# A helical minibinder against an MmcQ-like protein

The covered surface of the target, an MmcQ-like protein from Micrococcaceae, was mostly helical. It ran from a nonpolar patch edged with acidic side chains to a stretch where a tryptophan lay among charged neighbours.

Target sequence: MDAQQVLQFCLSFPGAYADHPFGEDTTVFKVAAGDSGGAGATGKMFAMLLFCDTRINLKCDPSVGPGLRAEHSAITPGYHMSKKHWITVDFAALDDEFARELVEDSYDLVVNGLPRRIQEKLKWKGLSARES

Starting sequence of the 75-residue binder: MPVTRRTVVRLRRQIIDLGELLAEYPAGRRAVEIFKSISFEEIERNIERFRRLRERLRRAALRELRRRERRRRRR

A model of the two together, with the target as the first chain:
């Protein structure tokens, strides 16, 4: 996958949107965590596409991350993120399906930390939209 | 594909997520209860059985979604 394909894939998830809190060179992908109309609604980051390259920061299960890093030179500890919970992935150096699964896993981890009512809404929406 | 720690963690999460969507039904509640405490080794040893369980839960969730859509149409 190239960076544009990864961007489109990140935005395909229910409730996903892009933000640029660090300037236009870095795209942060968040899932909406609050009400649909509140100005104070906060999103939760599930991915960060790094400047000018094929690298993305993803949330990862702490029991899984060490094995991924040991088995794949394309996977390193999260750049400027908690090394326990985040990995940096060079998605151009991985099988496309595997890279997409890593992005999906990150999204799912973040969704599972949201209020249950919001989790259920997103999971039902994902079931109807992605079950093909 | 080889069964890895990631494979097991993913399958467990998928079953729990589907079970939670189906919490109105005993089968959904049982799936959540069992898979929250099940060991990595038990899932690995029974990987194909639990992949089939995931598919059964997925089909049940889709039927429930269609049922809820029919009820919404009547409002």
């Amino acid at each position: 996958m190239d960076a544009q394909q990864v961007l489109q894939f990140c935005l395909s998830f229910p409730g996903a949107y892009a933000d640029h809190p660090f300037g236009e060179d870095t795209t942060v992908f968040k899932v909406a965590a609050g009400d649909s109309g509140g100005a104070g609604a906060t999103g939760k980051m599930f991915a960060m596409l790094l400047f000018c390259d094929t690298r993305i920061n993803l949330k990862c299960d702490p029991s899984v991350g060490p094995g991924l890093r040991a088995e794949h030179s394309a996977i390193t500890p999260g750049y400027h993120m908690s090394k326990k919970h985040w990995i940096t992935v060079d998605f151009a150096a991985l099988d496309d399906e595997f890279a997409r699964e890593l992005v999906e896993d990150s999204y799912d981890l973040v969704v599972n930390g949201l209020p249950r009512r919001i989790q259920e809404k997103l999971k039902w929406k994902g079931l109807s939209a992605r079950e093909s | 594909m080889p069964v890895t720690r990631r494979t097991v963690v993913r399958l467990r999460r998928q079953i729990i997520d589907l079970g939670e969507l189906l919490a109105e039904y005993p089968a959904g509640r049982r799936a959540v209860e069992i898979f929250k405490s099940i060991s990595f080794e038990e899932i690995e040893r029974n990987i194909e059985r639990f992949r089939r369980l995931r598919e059964r839960l997925r089909r049940a969730a889709l039927r429930e979604l269609r049922r809820r859509e029919r009820r919404r149409r009547r409002r």

The binder's first helix spanned this surface from target Val64 to Trp124, while its third helix lay against Trp124 and the residues just beyond. All structures and binding effects described here were computed, and none was measured. Each mutant was made from the best design so far and compared with it.

## Tyrosine in place of Arg13

Binder Arg13, in the first helix, only grazed target Asp108 and Asn112. With tyrosine there, the mutant was predicted to bind about as well, and arginine stayed. The tyrosine hydrogen-bonded to target Asp61 and rested on Leu109, but binder Arg58 lost its salt bridge to target Glu131. The gains and the loss may have cancelled.

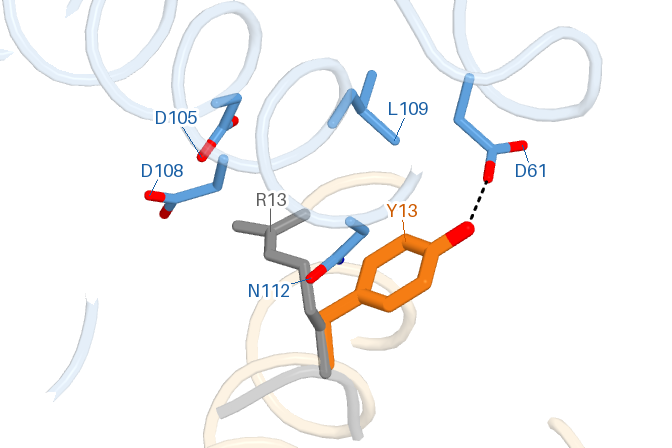
Tyrosine (orange) in place of Arg13 (gray), with target Asp61, Asp105, Asp108, Leu109 and Asn112 in blue. The close-ups each come from a single predicted structure, whose polar contacts are dashed; the text counts only contacts that most of the models share.

## Leucine in place of Arg5, arginine in place of Ala23

Binder Arg5, early in the first helix, lay against target Ser63 and Val64, while Ala23, in the following loop, had no lasting contact. Together the substitutions were expected to help, and both were carried forward.

Leu5 met target Val64, a natural nonpolar partner, and binder Arg6 gained contact with target Leu68. Arg23 formed a salt bridge with target Glu120, though near the like charge of Arg116. Either substitution, or both, could have supplied the benefit.

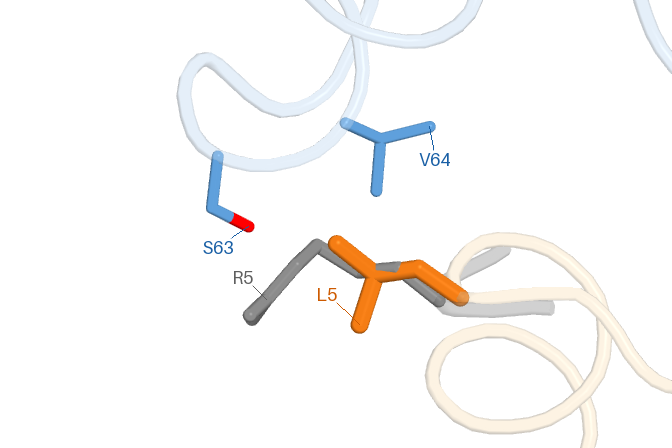
Leucine in place of Arg5, with target Ser63 and Val64.

## Asparagine in place of Glu20

Binder Glu20, late in the first helix, had originally paired with target Arg116 but now only brushed Glu120. The asparagine mutant was predicted to bind better and became the best design so far. Its contact was just as faint, so the gain may have come from removing a negative charge near the target glutamate.

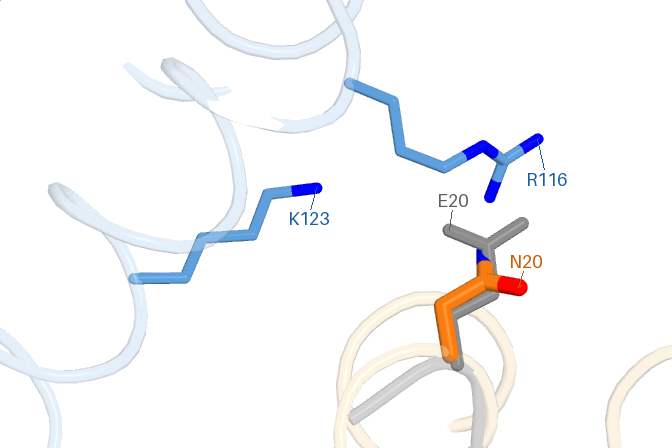
Asparagine in place of Glu20, with target Arg116 and Lys123.

## Phenylalanine in place of Leu21, leucine in place of Arg58

Leu21 of the binder's first helix nestled against target Glu120, Lys123 and Trp124, and Arg58 of the third skimmed target Leu127. This mutant was predicted to bind far worse and was dropped. The binder sat differently, with Phe21 on target Pro21 and Phe22, and Leu58 on target Phe22, Phe51 and His80. The ring may have fitted the leucine's site poorly, although the two substitutions were not separated.

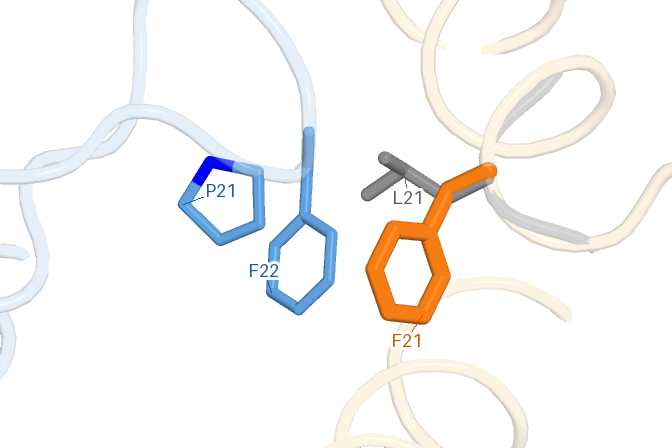
Phenylalanine in place of Leu21, with target Pro21 and Phe22 and the old binder laid onto the new pose.

## Leucine in place of Ile43

Binder Ile43, in the third helix, made no regular contact with the target. Leucine was expected to make little difference and was not adopted. It too stayed out of the interface, where an exchange of similar nonpolar side chains presumably mattered little.

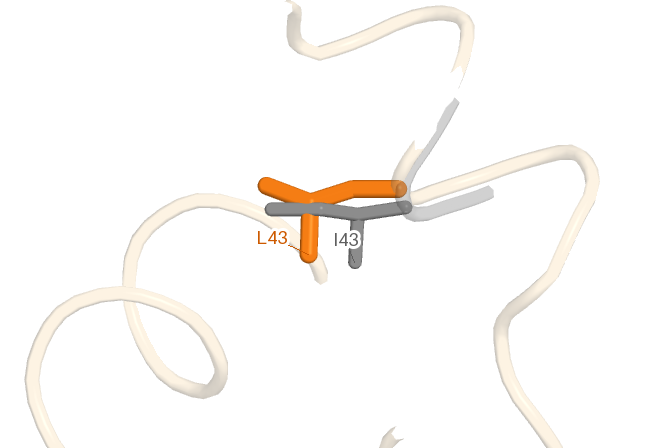
Leucine in place of Ile43, with no target residue near enough to draw.

## Serine in place of Ala61

Ala61, in the binder's third helix, lightly touched target Trp124 and Leu127. Serine was expected to hurt, so alanine remained. The serine kept both light contacts, but binder Leu21 lost touch with target Glu120. A hydroxyl group is costly to take out of water, and these largely nonpolar neighbours may have offered it little in return.

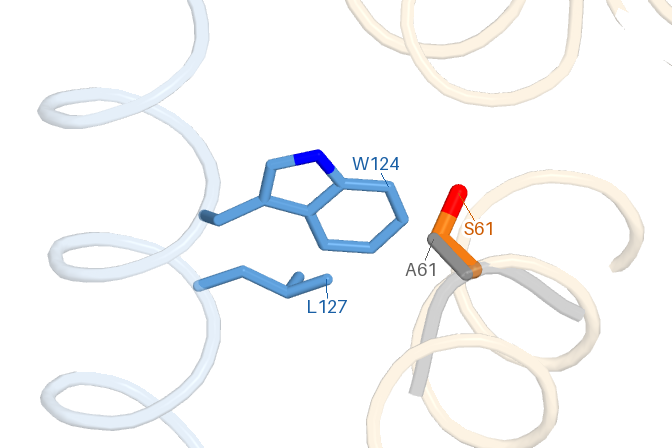
Serine in place of Ala61, with target Trp124 and Leu127.

## Tyrosine in place of Arg10

From the first helix, binder Arg10 leaned on target Glu101 and formed salt bridges with Glu104 and Asp105. The tyrosine mutant was predicted to bind far worse and was set aside. The ring touched target Asp105 but could replace neither bridge. Binder Arg13 also lost its bridge to target Asp105 and its contact with Asp108, and binder Val9 parted from target Asp61. This acidic cluster probably needed a positive partner.

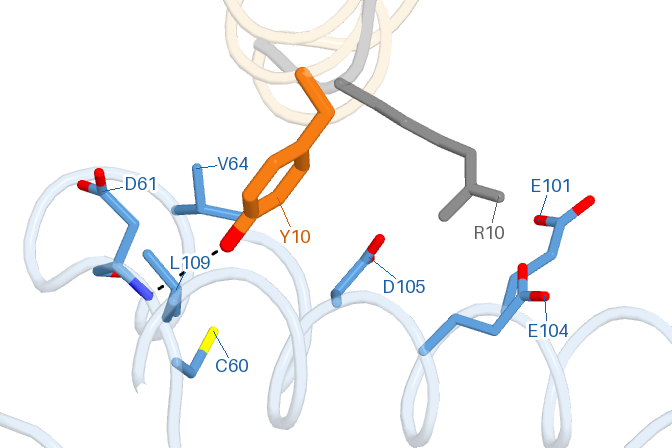
Tyrosine in place of Arg10, with target residues including Glu101, Glu104 and Asp105.

## Valine in place of Leu21, isoleucine in place of Arg68

Binder Leu21 and Arg68, the latter in the third helix, both bore on target Trp124, with Leu21 also reaching Glu120 and Lys123. The pair of substitutions was expected to hurt greatly and was not kept. The binder could no longer be placed reliably. Shorter, beta-branched residues may have loosened the packing around the tryptophan or weakened the helices.

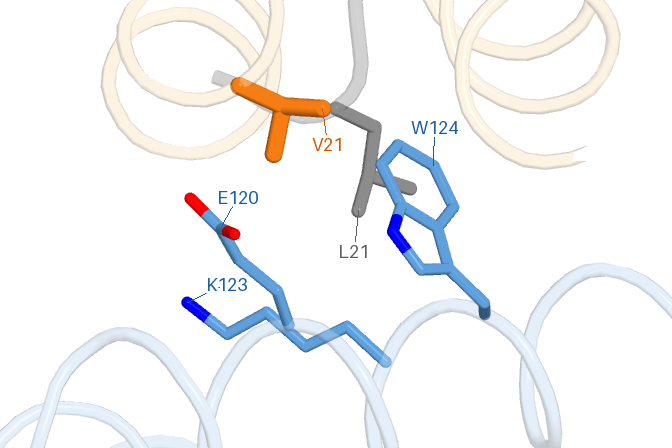
Valine in place of Leu21, with target Glu120, Lys123 and Trp124.

## Isoleucine in place of Leu5

Binder Leu5 rested on target Val64. Isoleucine left predicted binding essentially unchanged, and leucine was retained. The new side chain merely brushed target Ser63, suggesting that contact with Val64 from this position was dispensable.

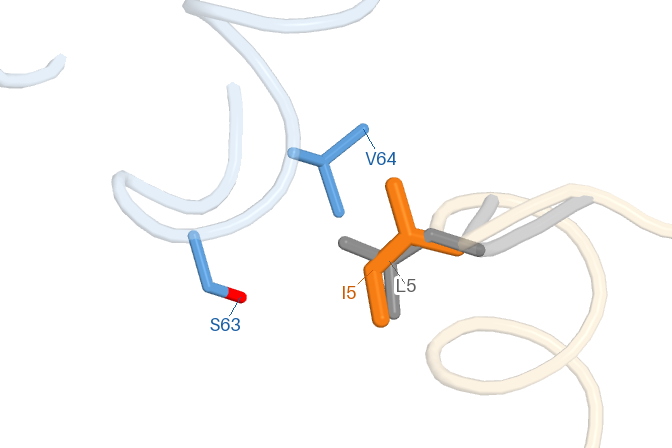
Isoleucine in place of Leu5, with target Ser63 and Val64.

## Glutamate in place of Leu21, aspartate in place of Glu64

Binder Leu21 touched target Glu120, Lys123 and Trp124, and binder Glu64, in the third helix, lay along the same tryptophan. The mutant was predicted to bind far worse and was discarded. No dependable binding arrangement emerged. An acid at position 21 could have repelled target Glu120 and removed nonpolar surface, while the aspartate may have fallen short of Trp124.

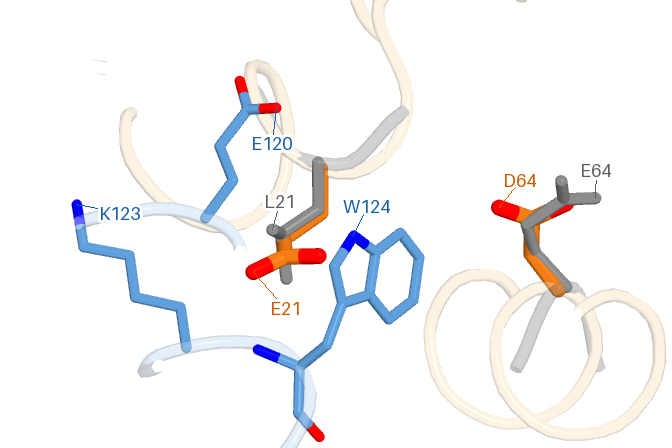
Glutamate in place of Leu21 and aspartate in place of Glu64, laid onto the earlier design's pose, with target Glu120, Lys123 and Trp124.

## Phenylalanine in place of Arg6

Arg6, in the binder's first helix, stretched over target Val64, Leu68 and Phe98 and formed salt bridges with Glu101 and Asp105. With phenylalanine, the mutant was predicted to bind far better and became the best design so far.

The ring contacted target Val64, Phe98, Glu101, Leu102 and Asp105. Nearby, binder Arg13 gave up its contact and salt bridge with target Asp108 and settled against Leu109. Despite its acidic rim, the site at position 6 appeared chiefly hydrophobic, and filling it with a flat, nonpolar ring probably outweighed the lost salt bridges.

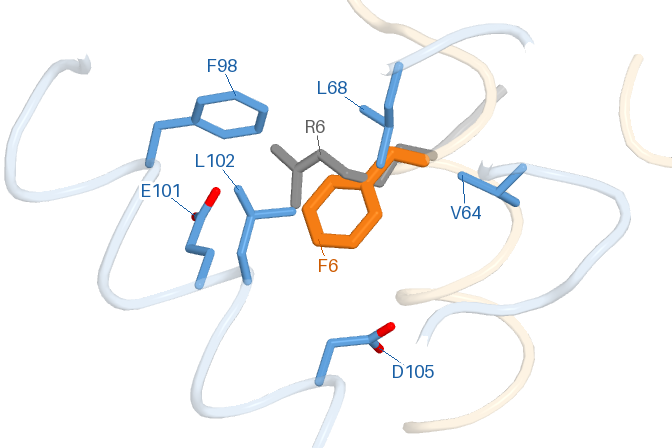
Phenylalanine in place of Arg6, with target Val64, Leu68, Phe98, Glu101, Leu102 and Asp105.

## Tyrosine in place of Leu5

Binder Leu5 still lay against target Val64. Tyrosine was expected to hurt severely and was rejected. The binder's placement became uncertain, leaving no contacts to explain the result. Since arginine, leucine and isoleucine had all been accommodated, the broad, rigid ring may have been the difficulty.

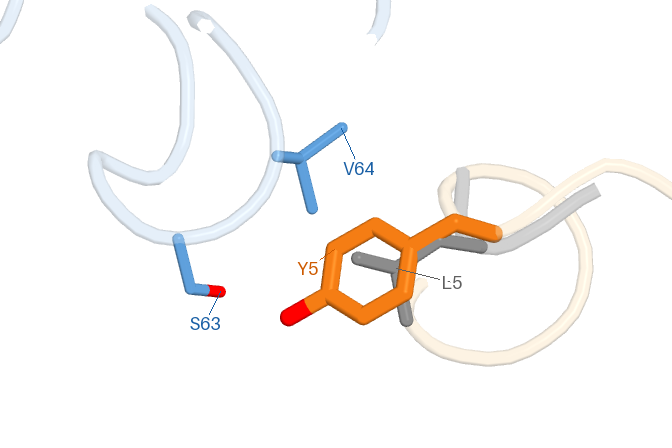
Tyrosine in place of Leu5, laid onto the earlier design's pose, with target Ser63 and Val64.

## Isoleucine in place of Phe6, threonine in place of Asp17

Binder Phe6 occupied the patch around target Phe98. Further along the first helix, Asp17 hydrogen-bonded to target Asn112 and formed a salt bridge with Lys123. This mutant was predicted to bind far worse and went no further.

Ile6 reached only target Phe98 and Asp105. Thr17 touched target Lys123 but made neither polar link, and binder Leu21 slipped off target Glu120. Losses at both substituted positions plausibly contributed.

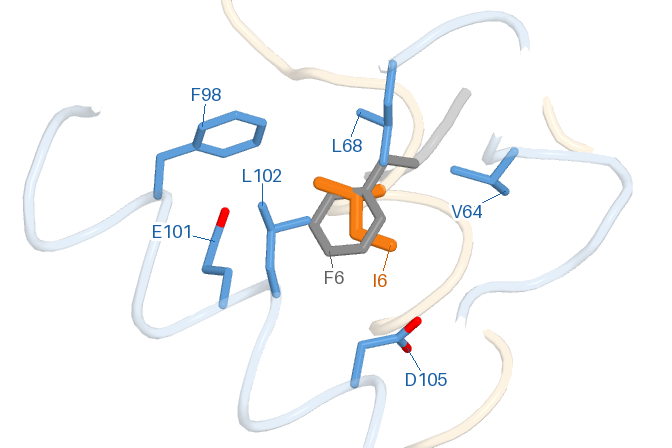
Isoleucine in place of Phe6, with target residues including Val64, Phe98, Leu102 and Asp105.

## Methionine in place of Ile38

Ile38 sat in a binder loop without a consistent target partner. The methionine mutant was predicted to bind about equally and was not taken forward. Methionine found no partner either. Binder Arg10 added packing against target Glu104 and a salt bridge to Asp108, to no evident advantage.

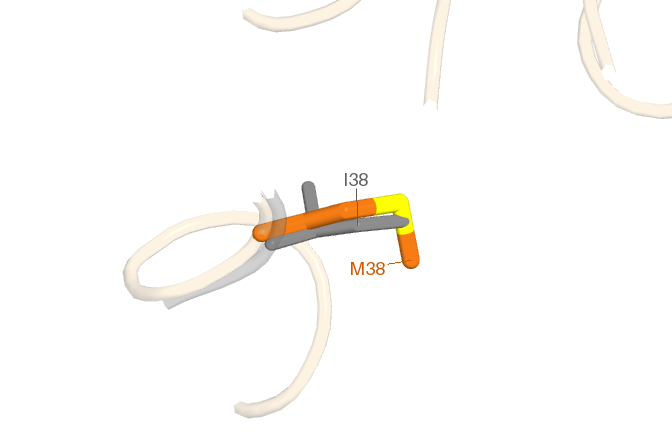
Methionine in place of Ile38, with no target residue close enough to show.

## Isoleucine in place of Arg13, valine in place of Asp17

Binder Arg13 paired with target Asp105 and lay on Leu109, while binder Asp17 engaged target Asn112 and Lys123. These substitutions were expected to hurt badly, and neither was kept. The binder shifted, bringing Ile13 to target Asp61 and Val64, and Val17 to target Asp108, Leu109 and Asn112. The charged pair may have held the helix in register, though the earlier tolerance of tyrosine suggested that charge at position 13 was not essential.

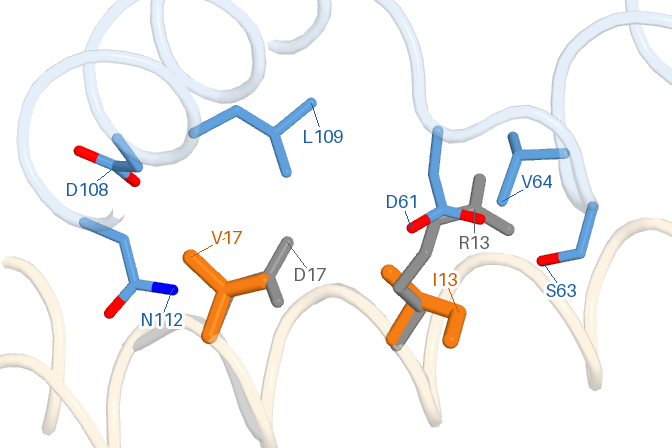
Isoleucine in place of Arg13 and valine in place of Asp17, with the old binder laid onto the new pose and target residues including Asp61, Val64, Asp108, Leu109 and Asn112.

## Valine in place of Phe6

Binder Phe6 touched target Val64, Phe98, Glu101, Leu102 and Asp105. Carrying valine instead, the mutant was predicted to bind far worse, so phenylalanine stayed.

Valine reached only target Glu101 and Leu102. Binder Asp17 lost its hydrogen bond to target Asn112 and binder Arg68 left target Trp124, although binder Arg58 gained contact with target Leu127. The small side chain probably underfilled the patch and unsettled distant parts of the interface.

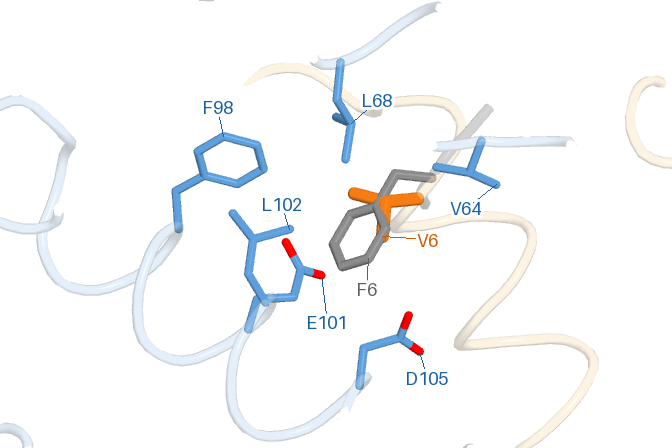
Valine in place of Phe6, with target residues including Val64, Phe98, Glu101 and Leu102.

## Arginine in place of Ser37

Ser37, in the binder's second helix, had no persistent contact with the target. Arginine was expected neither to help nor to hurt, and serine remained. Even the longer side chain found no partner, apparently being too far from the interface.

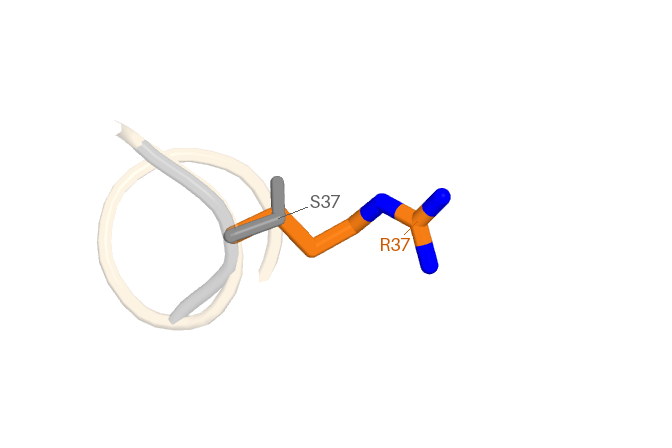
Arginine in place of Ser37, with no target residue within drawing range.

## Tryptophan in place of Phe6, asparagine in place of Asp17

Binder Phe6 covered the patch around target Phe98, and binder Asp17 linked target Asn112 and Lys123. The mutant was predicted to bind worse and was not adopted.

Trp6 kept all the phenylalanine's partners and added target Leu68. Asn17 hydrogen-bonded to target Asn112 and Lys123 but, being neutral, formed no salt bridge. The cost could have come from the missing charge, the bulkier ring or both.

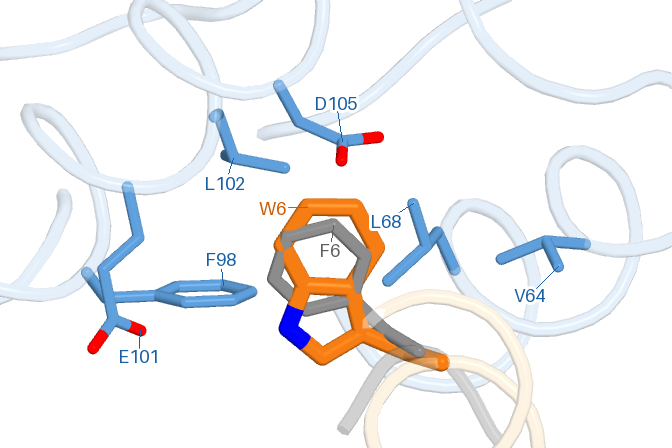
Tryptophan in place of Phe6, with target residues including Val64, Leu68, Phe98 and Leu102.

## Leucine in place of Phe6, phenylalanine in place of Leu21

Binder Phe6 sat among target Val64, Phe98 and their neighbours, and binder Leu21 against target Glu120, Lys123 and Trp124. Exchanging the two side chains was expected to hurt greatly, and the mutant was dropped.

Leu6 missed target Val64, and Phe21 held no stable contact. Binder Leu5, Asp17 and Arg23 lost contacts with target Val64, Lys123 and Glu120, respectively, and new ones from binder Met1, Thr7 and Arg10 evidently did not compensate. A poor fit of the ring at position 21 was again plausible, but was not isolated.

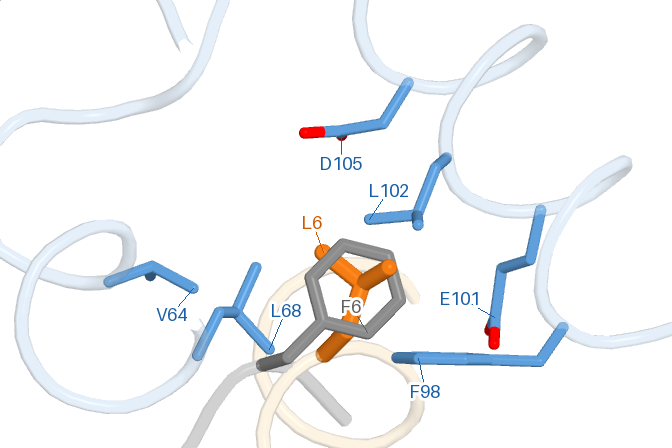
Leucine in place of Phe6, with target residues including Val64, Phe98, Leu102 and Asp105.

## The resulting design

The best design overall carried leucine in place of Arg5, phenylalanine in place of Arg6, asparagine in place of Glu20 and arginine in place of Ala23. It was predicted to bind far better than the starting design, through a confidently modelled interface.

Final sequence: MPVTLFTVVRLRRQIIDLGNLLREYPAGRRAVEIFKSISFEEIERNIERFRRLRERLRRAALRELRRRERRRRRR

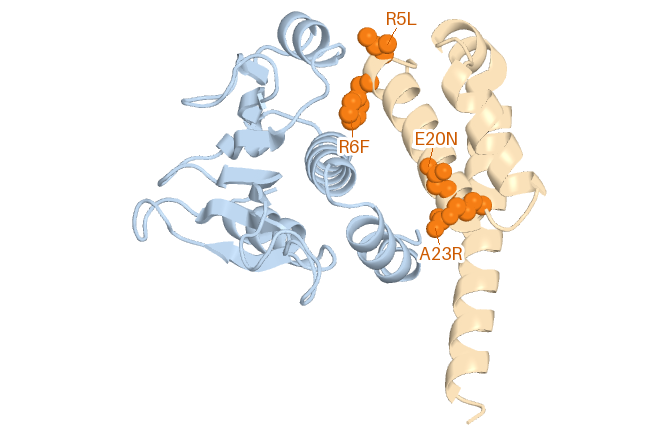
The whole final complex, with the target pale blue, the binder pale orange and side chains that differ from the start as orange spheres.

## What the predictions favored

The binder's first helix carried most of the interface. The predictions favored phenylalanine at position 6, on the patch formed by target Val64, Phe98 and Leu102, and arginine at position 10, facing target Glu104 and Asp105. They also supported aspartate at 17 for target Asn112 and Lys123, and leucine at 21 beside target Trp124, although these two were changed only alongside other residues. Binder Glu64, Leu65 and Arg68 completed the packing around that tryptophan.

At the margins, the predictions favored neutral asparagine over glutamate at binder position 20, and leucine or isoleucine at 5 in combination with arginine at 23. Position 13 accepted arginine or tyrosine, and the substitutions at 37, 38 and 43 offered nothing. The choices to avoid, as predicted, were valine at 6, tyrosine at 5 or 10, serine at 61, and paired substitutions that gave up Asp17 or Leu21.